Biochemist: Which surface of our target, DNA primase, does this 67-residue minibinder cover?

The target sequence is MSYPNHKNRKYKFRLNKDLLPRVPEYLSEHGFEHDRSKTWSMILCPFHDDTNPSLSINLNIGCFNCFACGTKGGDLIAFHMKFKKISFIDACKDLGAWEECK

The starting binder is QSLEQQQLNIINTVKEILRKLGSAKLAREFARRESARLIQNGADKQEVEDFLEAVLKGIEVYVEAHQ

Folding the sequences together gives this model.
């Protein structure tokens, strides 16, 4: 009599950028005032004690730069990682963009 | 190279001019020159003008923060 050996099947997971929220909806959800009539908006930076909008963010992909504190990133995932202080994979899961490949 | 990546590269260079050379004048001149180049190369004029407005405001923020 042999004990069944249950090796887990490996699941491949990936970022699916098509599942990312749109940047203006993300910003509204998290309380960031912005001007969605433009493709680049200045917002209050969450990465330093900011009282005058100092962070530029692109409303298509979420790349950002703060001109006051220097914090930057290449997309909305990078913004979320820094904002929540979490890993890339956890940010992708939070944003609903971490999907199983089949 | 996407328009957003080109714009990021412009912002990064603007920030280096500010940090290394301490010249808001040179940073603004660079931003305007590169914005004109983007339009000349076929980028949407309104989108680039919105971008330039944000960069010029960012330079102003930098100067105020580092006075």
């Amino acid at each position: 009599m042999s004990y069944p050996n249950h090796k887990n099947r490996k699941y491949k997971f990936r970022l699916n950028k098509d599942l990312l929220p749109r940047v203006p909806e993300y910003l509204s959800e998290h309380g960031f005032e912005h001007d969605r009539s433009k493709t680049w908006s200045m917002i209050l930076c969450p990465f330093h004690d900011d009282t005058n909008p100092s962070l530029s963010i692109n409303l298509n992909i979420g790349c950002f730069n703060c001109f006051a504190c220097g914090t930057k990133g290449g997309d909305l995932i990078a913004f979320h990682m820094k904002f929540k202080k979490i890993s890339f994979i956890d940010a992708c899961k939070d944003l609903g963009a971490w999907e199983e490949c089949k | 190279q996407s328009l957003e990546q080109q714009q990021l590269n412009i912002i990064n260079t603007v920030k280096e001019i500010l940090r290394k050379l301490g010249s808001a004048k040179l940073a603004r001149e660079f931003a305007r020159r590169e914005s004109a180049r983007l339009i000349q190369n076929g980028a949407d004029k309104q989108e680039v003008e919105d971008f330039l407005e944000a960069v010029l405001k960012g330079i102003e923020v930098y100067v105020e923060a580092h006075q």

Structural biologist: Its first and third helices lie across strands bearing the target's Trp40, Met42, Cys63 and Asn65, and loops bearing Lys38, Asn60 and Phe67. Every structure and outcome here is computed, not measured.

Biochemist: What does the binder substitution Ala54Phe do? That helix 3 alanine only grazes target Trp40 and Met42.

Structural biologist: The mutant ranks worse than the start. The ring lies against target Trp40, Ser41, Met42 and Ser56, while binder Glu4, Glu47 and Lys57 lose contacts and other residues gain some. That mixed picture leaves the cause unclear.

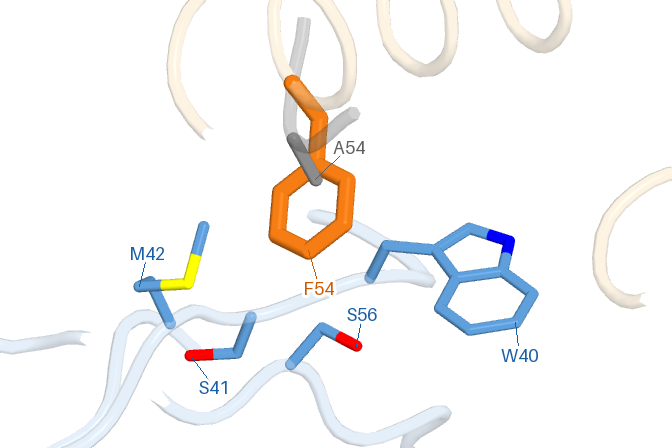
Ala54Phe, with the old side chain gray, the new one orange, and target Trp40, Ser41, Met42 and Ser56 blue. Throughout, dashed lines are the polar contacts of just the one model drawn; the discussion ignores those that don't recur across predictions.

Biochemist: And Ala54Phe with Glu47Ser? Glu47, also in helix 3, rests on target Thr39.

Structural biologist: That pair underperforms in silico. The ring sits as before, Ser47 makes no lasting contact, and the salt bridge to target Lys38 shifts from binder Glu53 to Asp50. Serine evidently fails to rescue the phenylalanine.

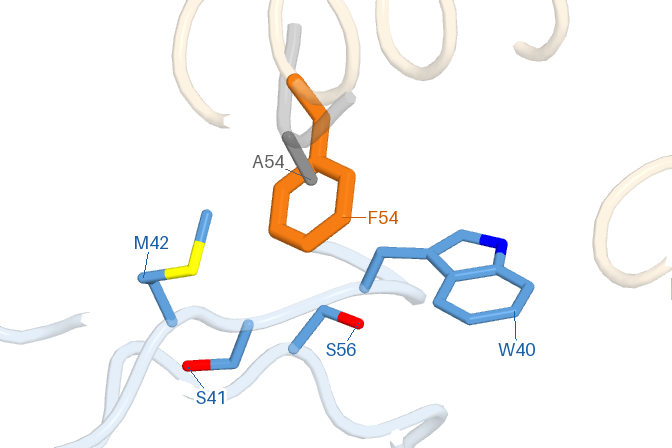
Ala54Phe in the double mutant, beside target Trp40 and Met42.

Biochemist: Asp50 in helix 3 leans on target Lys38. What about Asp50Ala?

Structural biologist: Computed binding goes down. Alanine still touches the lysine, but binder Leu8 loses target Cys63. A negative charge near that lysine may be useful.

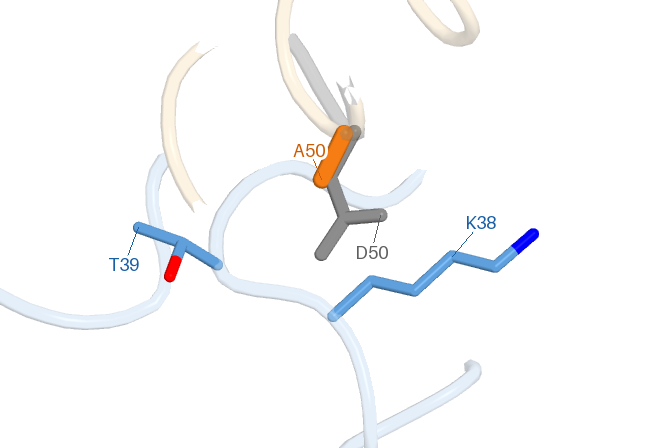
Asp50Ala near target Lys38 and Thr39.

Biochemist: How does Asp50Glu fare beside the same lysine?

Structural biologist: It ranks far lower than the start. Both charge and contact persist, so the contacts don't explain it. Aspartate's shorter reach may matter.

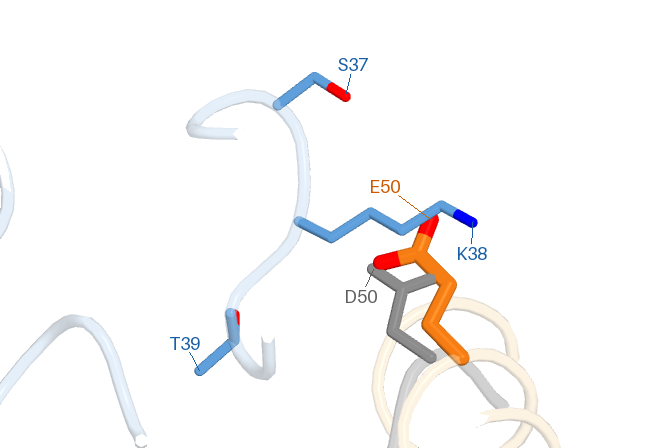
Asp50Glu with target Ser37, Lys38 and Thr39.

Biochemist: And reversing that charge with Asp50Arg?

Structural biologist: That is expected to reduce affinity sharply. No reliable bound arrangement emerges, so repulsion from target Lys38 is only a plausible guess.

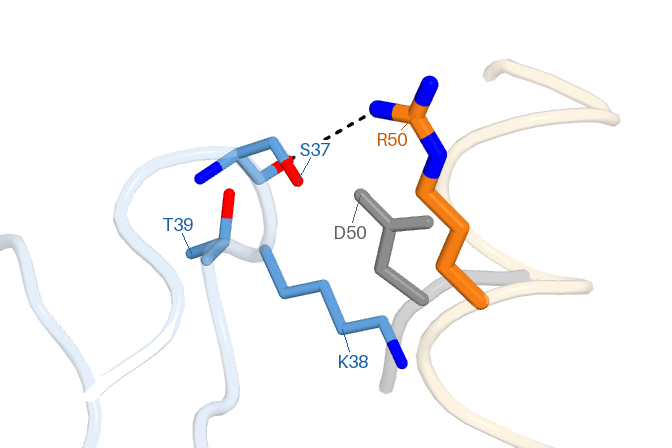
Asp50Arg beside target Ser37, Lys38 and Thr39.

Biochemist: What about Lys15Glu with Tyr62Arg? Lys15 in helix 1 hydrogen-bonds to target Asn65 and touches Phe67, which binder Tyr62 brushes from helix 3.

Structural biologist: The ranking hardly moves, so the start remains the current lead. Glu15 keeps those contacts and Arg62 hydrogen-bonds to the backbone of target Phe67, but binder Val61 and Ala65 lose packing. Gains and losses may cancel.

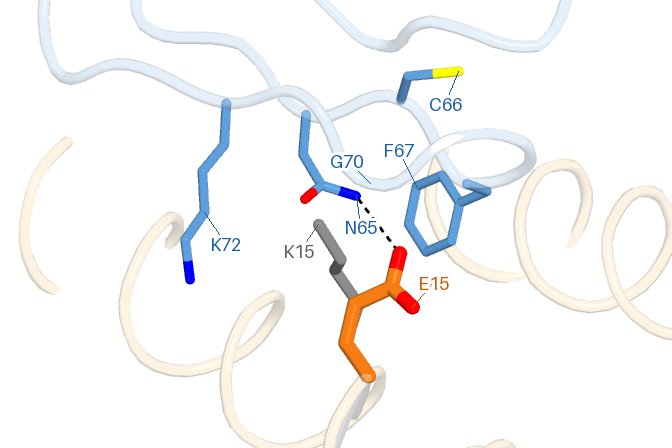
Lys15Glu near target Asn65 and Phe67.

Biochemist: Glu4 in helix 1 hydrogen-bonds to target Asn60 and touches Ile61. What does Glu4Asp do?

Structural biologist: It ranks better and becomes the current lead. Aspartate hydrogen-bonds to both Asn58 and Asn60 of the target while still touching Ile61. The shorter side chain probably positions its carboxylate to suit both amides.

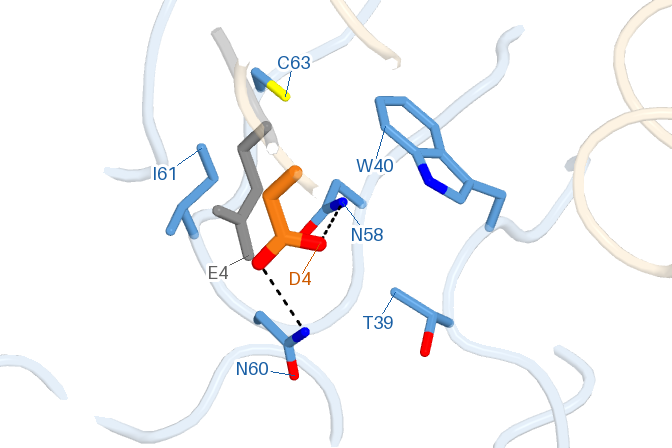
Glu4Asp with target Asn58, Asn60 and Ile61.

Biochemist: And Gly58Tyr on that background? This helix 3 glycine scarcely reaches target Met42 and Phe67.

Structural biologist: Computed binding goes down steeply. The binder cannot be placed with confidence; perhaps the helix lies too close to the target there to admit a ring.

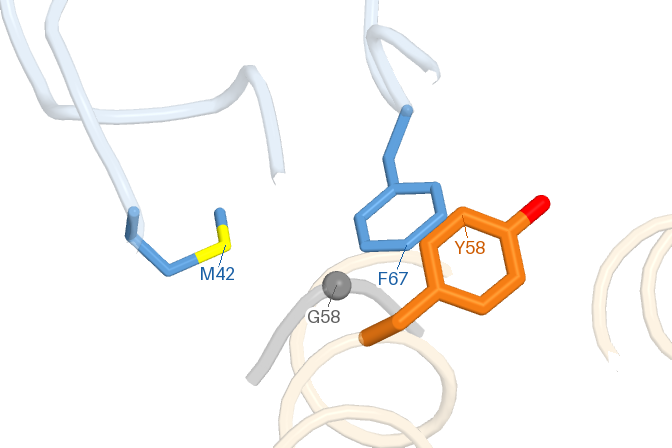
Gly58Tyr beside target Met42 and Phe67.

Biochemist: How about Asp4Arg with Ala54Gln? The aspartate holds those two target asparagines, and the alanine skims target Trp40 and Met42.

Structural biologist: This mutant ranks far worse. Gln54 hydrogen-bonds to the target backbone at Trp40 and Ser41, but Arg4 retains only target Ile61, and binder Gln7 loses its hydrogen bond to Trp40. Losing the asparagine bonds probably hurts, though neither substitution is isolated.

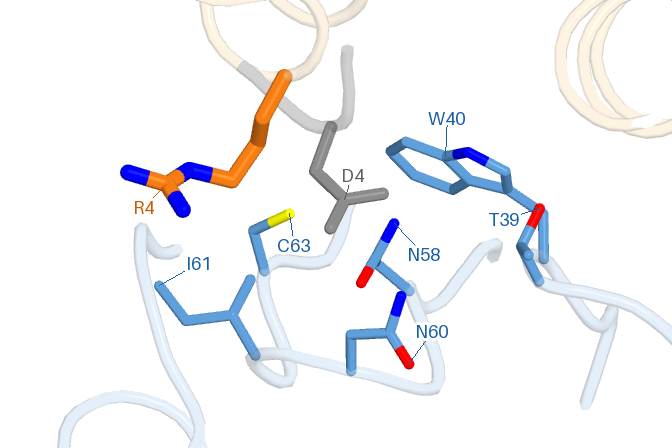
Asp4Arg near target Asn58, Asn60 and Ile61.

Biochemist: Leu8 in helix 1 sits against target Cys63. What happens with Leu8Phe?

Structural biologist: It outperforms the current lead in silico and is carried forward. The ring extends over target Gly73 and Gly74 too, and binder Asn12 gains a hydrogen bond to target Asn65. Glycines leave backbone exposed, which probably suits a flat ring.

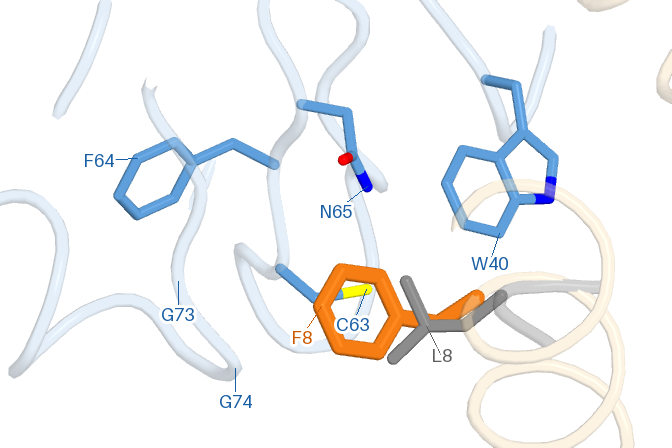
Leu8Phe with target Cys63, Gly73 and Gly74.

Biochemist: And Ile11His? That helix 1 isoleucine nestles among target Trp40, Asn65 and Phe67.

Structural biologist: It is expected to reduce affinity. Histidine keeps those neighbors and adds a hydrogen bond to target Ser56, but that may not repay the cost of burying a polar ring between aromatics.

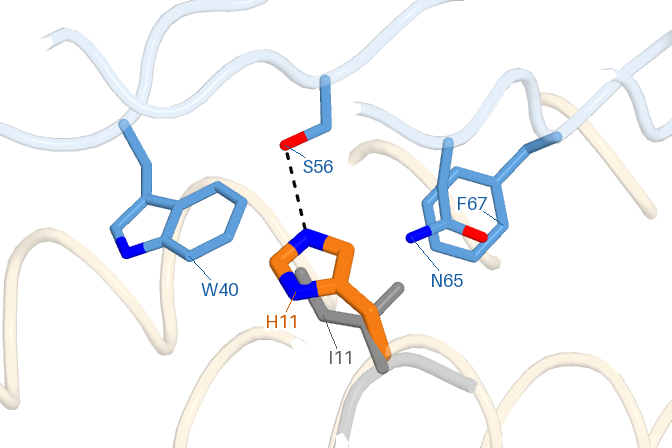
Ile11His among target Trp40, Ser56, Asn65 and Phe67.

Biochemist: What of Val61Ile with Tyr62His? Both original helix 3 residues contact target Phe67, and the valine also meets target Ser54.

Structural biologist: Computed binding is about level, so neither is kept. Isoleucine additionally reaches target Ala68, while histidine nearly loses Phe67, possibly an even trade.

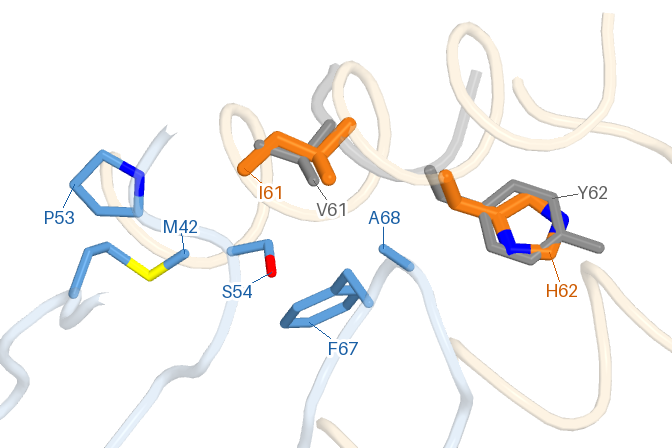
Val61Ile and Tyr62His near target Ser54, Phe67 and Ala68.

Biochemist: And Phe8Tyr, where the ring covers target Cys63 and the two glycines?

Structural biologist: It ranks about the same, and phenylalanine stays. Tyrosine preserves the packing and adds a hydrogen bond to the backbone of target Gly73, suggesting that the ring is what counts.

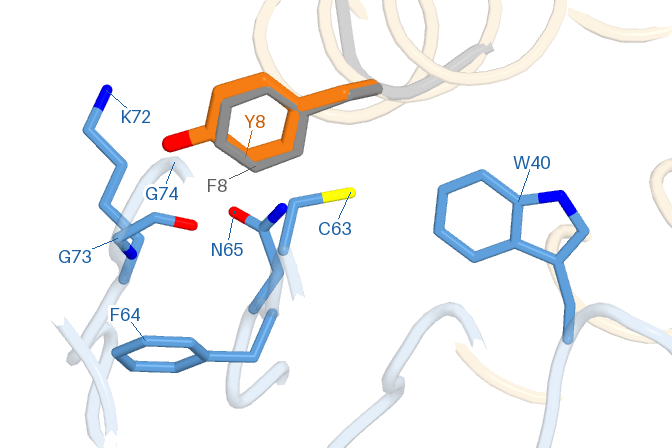
Phe8Tyr beside target Cys63, Gly73 and Gly74.

Biochemist: What about Glu53Asp with Val61Trp in helix 3? Glu53 forms a salt bridge with target Lys38, and Val61 touches target Ser54 and Phe67.

Structural biologist: The pair underperforms badly in silico. The bridge disappears, tryptophan meets target Met42, Pro53 and Ser54 but not Phe67, and binder His66 loses target Ala68. Either the shorter acid or the bulky ring could be responsible.

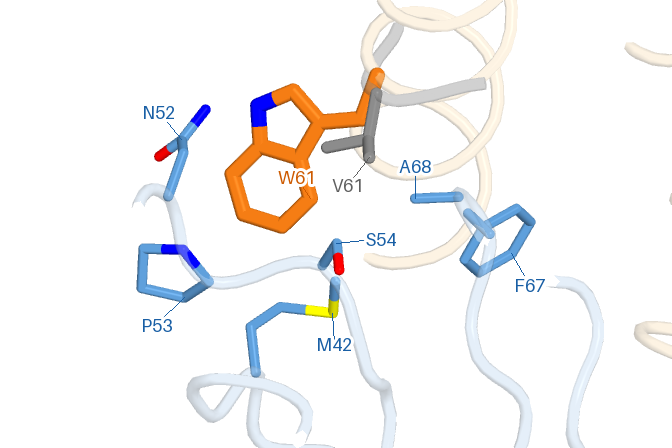
Val61Trp with target Met42, Pro53, Ser54 and Phe67.

Biochemist: And Lys15Met with Ala54Phe? Lys15 now hydrogen-bonds to target Asn65 and the backbone of Cys66 and Gly70, and touches Phe67. Binder Ala54 just brushes target Trp40.

Structural biologist: This mutant ranks higher and becomes the current lead. Methionine keeps only target Phe67, while Phe54 covers target Trp40, Ser41, Met42 and Ser56. Binder Phe8 gains target Trp40 and Phe64, and binder Glu53 loses its salt bridge. Since Ala54Phe alone ranks worse in the starting binder, its value may depend on Met15, Phe8 or Asp4, or methionine may supply the gain.

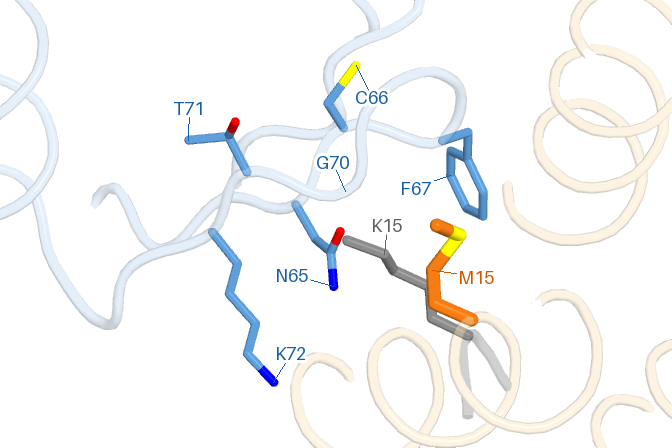
Lys15Met near target Asn65, Cys66, Phe67 and Gly70.

Biochemist: What does Arg19Lys with Phe54Leu do? Arg19 in helix 1 hardly reaches target Gly70, and Phe54 covers the patch you just described.

Structural biologist: Predicted affinity is essentially unchanged, so the current lead stands. Lysine stays peripheral, and leucine keeps the patch except target Ser56, suggesting aromaticity is dispensable there.

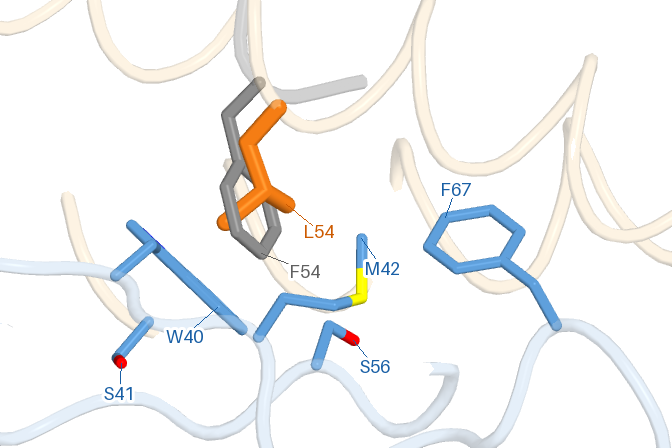
Phe54Leu beside target Trp40, Ser41, Met42 and Ser56.

Biochemist: Which design ranks best overall?

Structural biologist: The one carrying Glu4Asp, Leu8Phe, Lys15Met and Ala54Phe. It ranks far better than the start, with a confidently predicted interface.

Its sequence is QSLDQQQFNIINTVMEILRKLGSAKLAREFARRESARLIQNGADKQEVEDFLEFVLKGIEVYVEAHQ

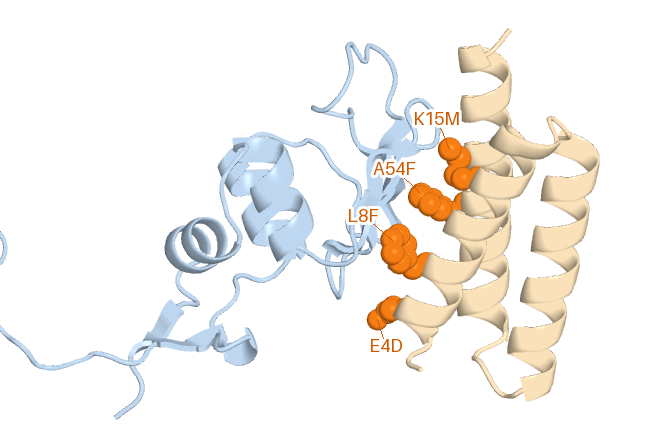
The final complex, with the target pale blue, the binder pale orange and side chains that differ from the start as orange spheres.

Biochemist: So what does this target want from a binder?

Structural biologist: The predictions favor hydrophobic packing around target Trp40 and Phe67, edged by well-placed hydrogen bonds. On binder helix 1, that means a short acid at 4, an aromatic ring at 8 and a nonpolar residue such as isoleucine at 11, with Gln7 and Asn12 bonding to target Trp40 and Asn65. On helix 3, they favor keeping Asp50 beside target Lys38, Phe51 against target Trp40, glycine at 58 and a modest branched side chain at 61. Met15 and phenylalanine or leucine at 54 are supported only in combination.

They disfavor alanine, glutamate or arginine at 50, histidine at 11 and tyrosine at 58, as well as the pairs Asp4Arg with Ala54Gln and Glu53Asp with Val61Trp. An extra hydrogen bond alone does not assure stronger predicted binding.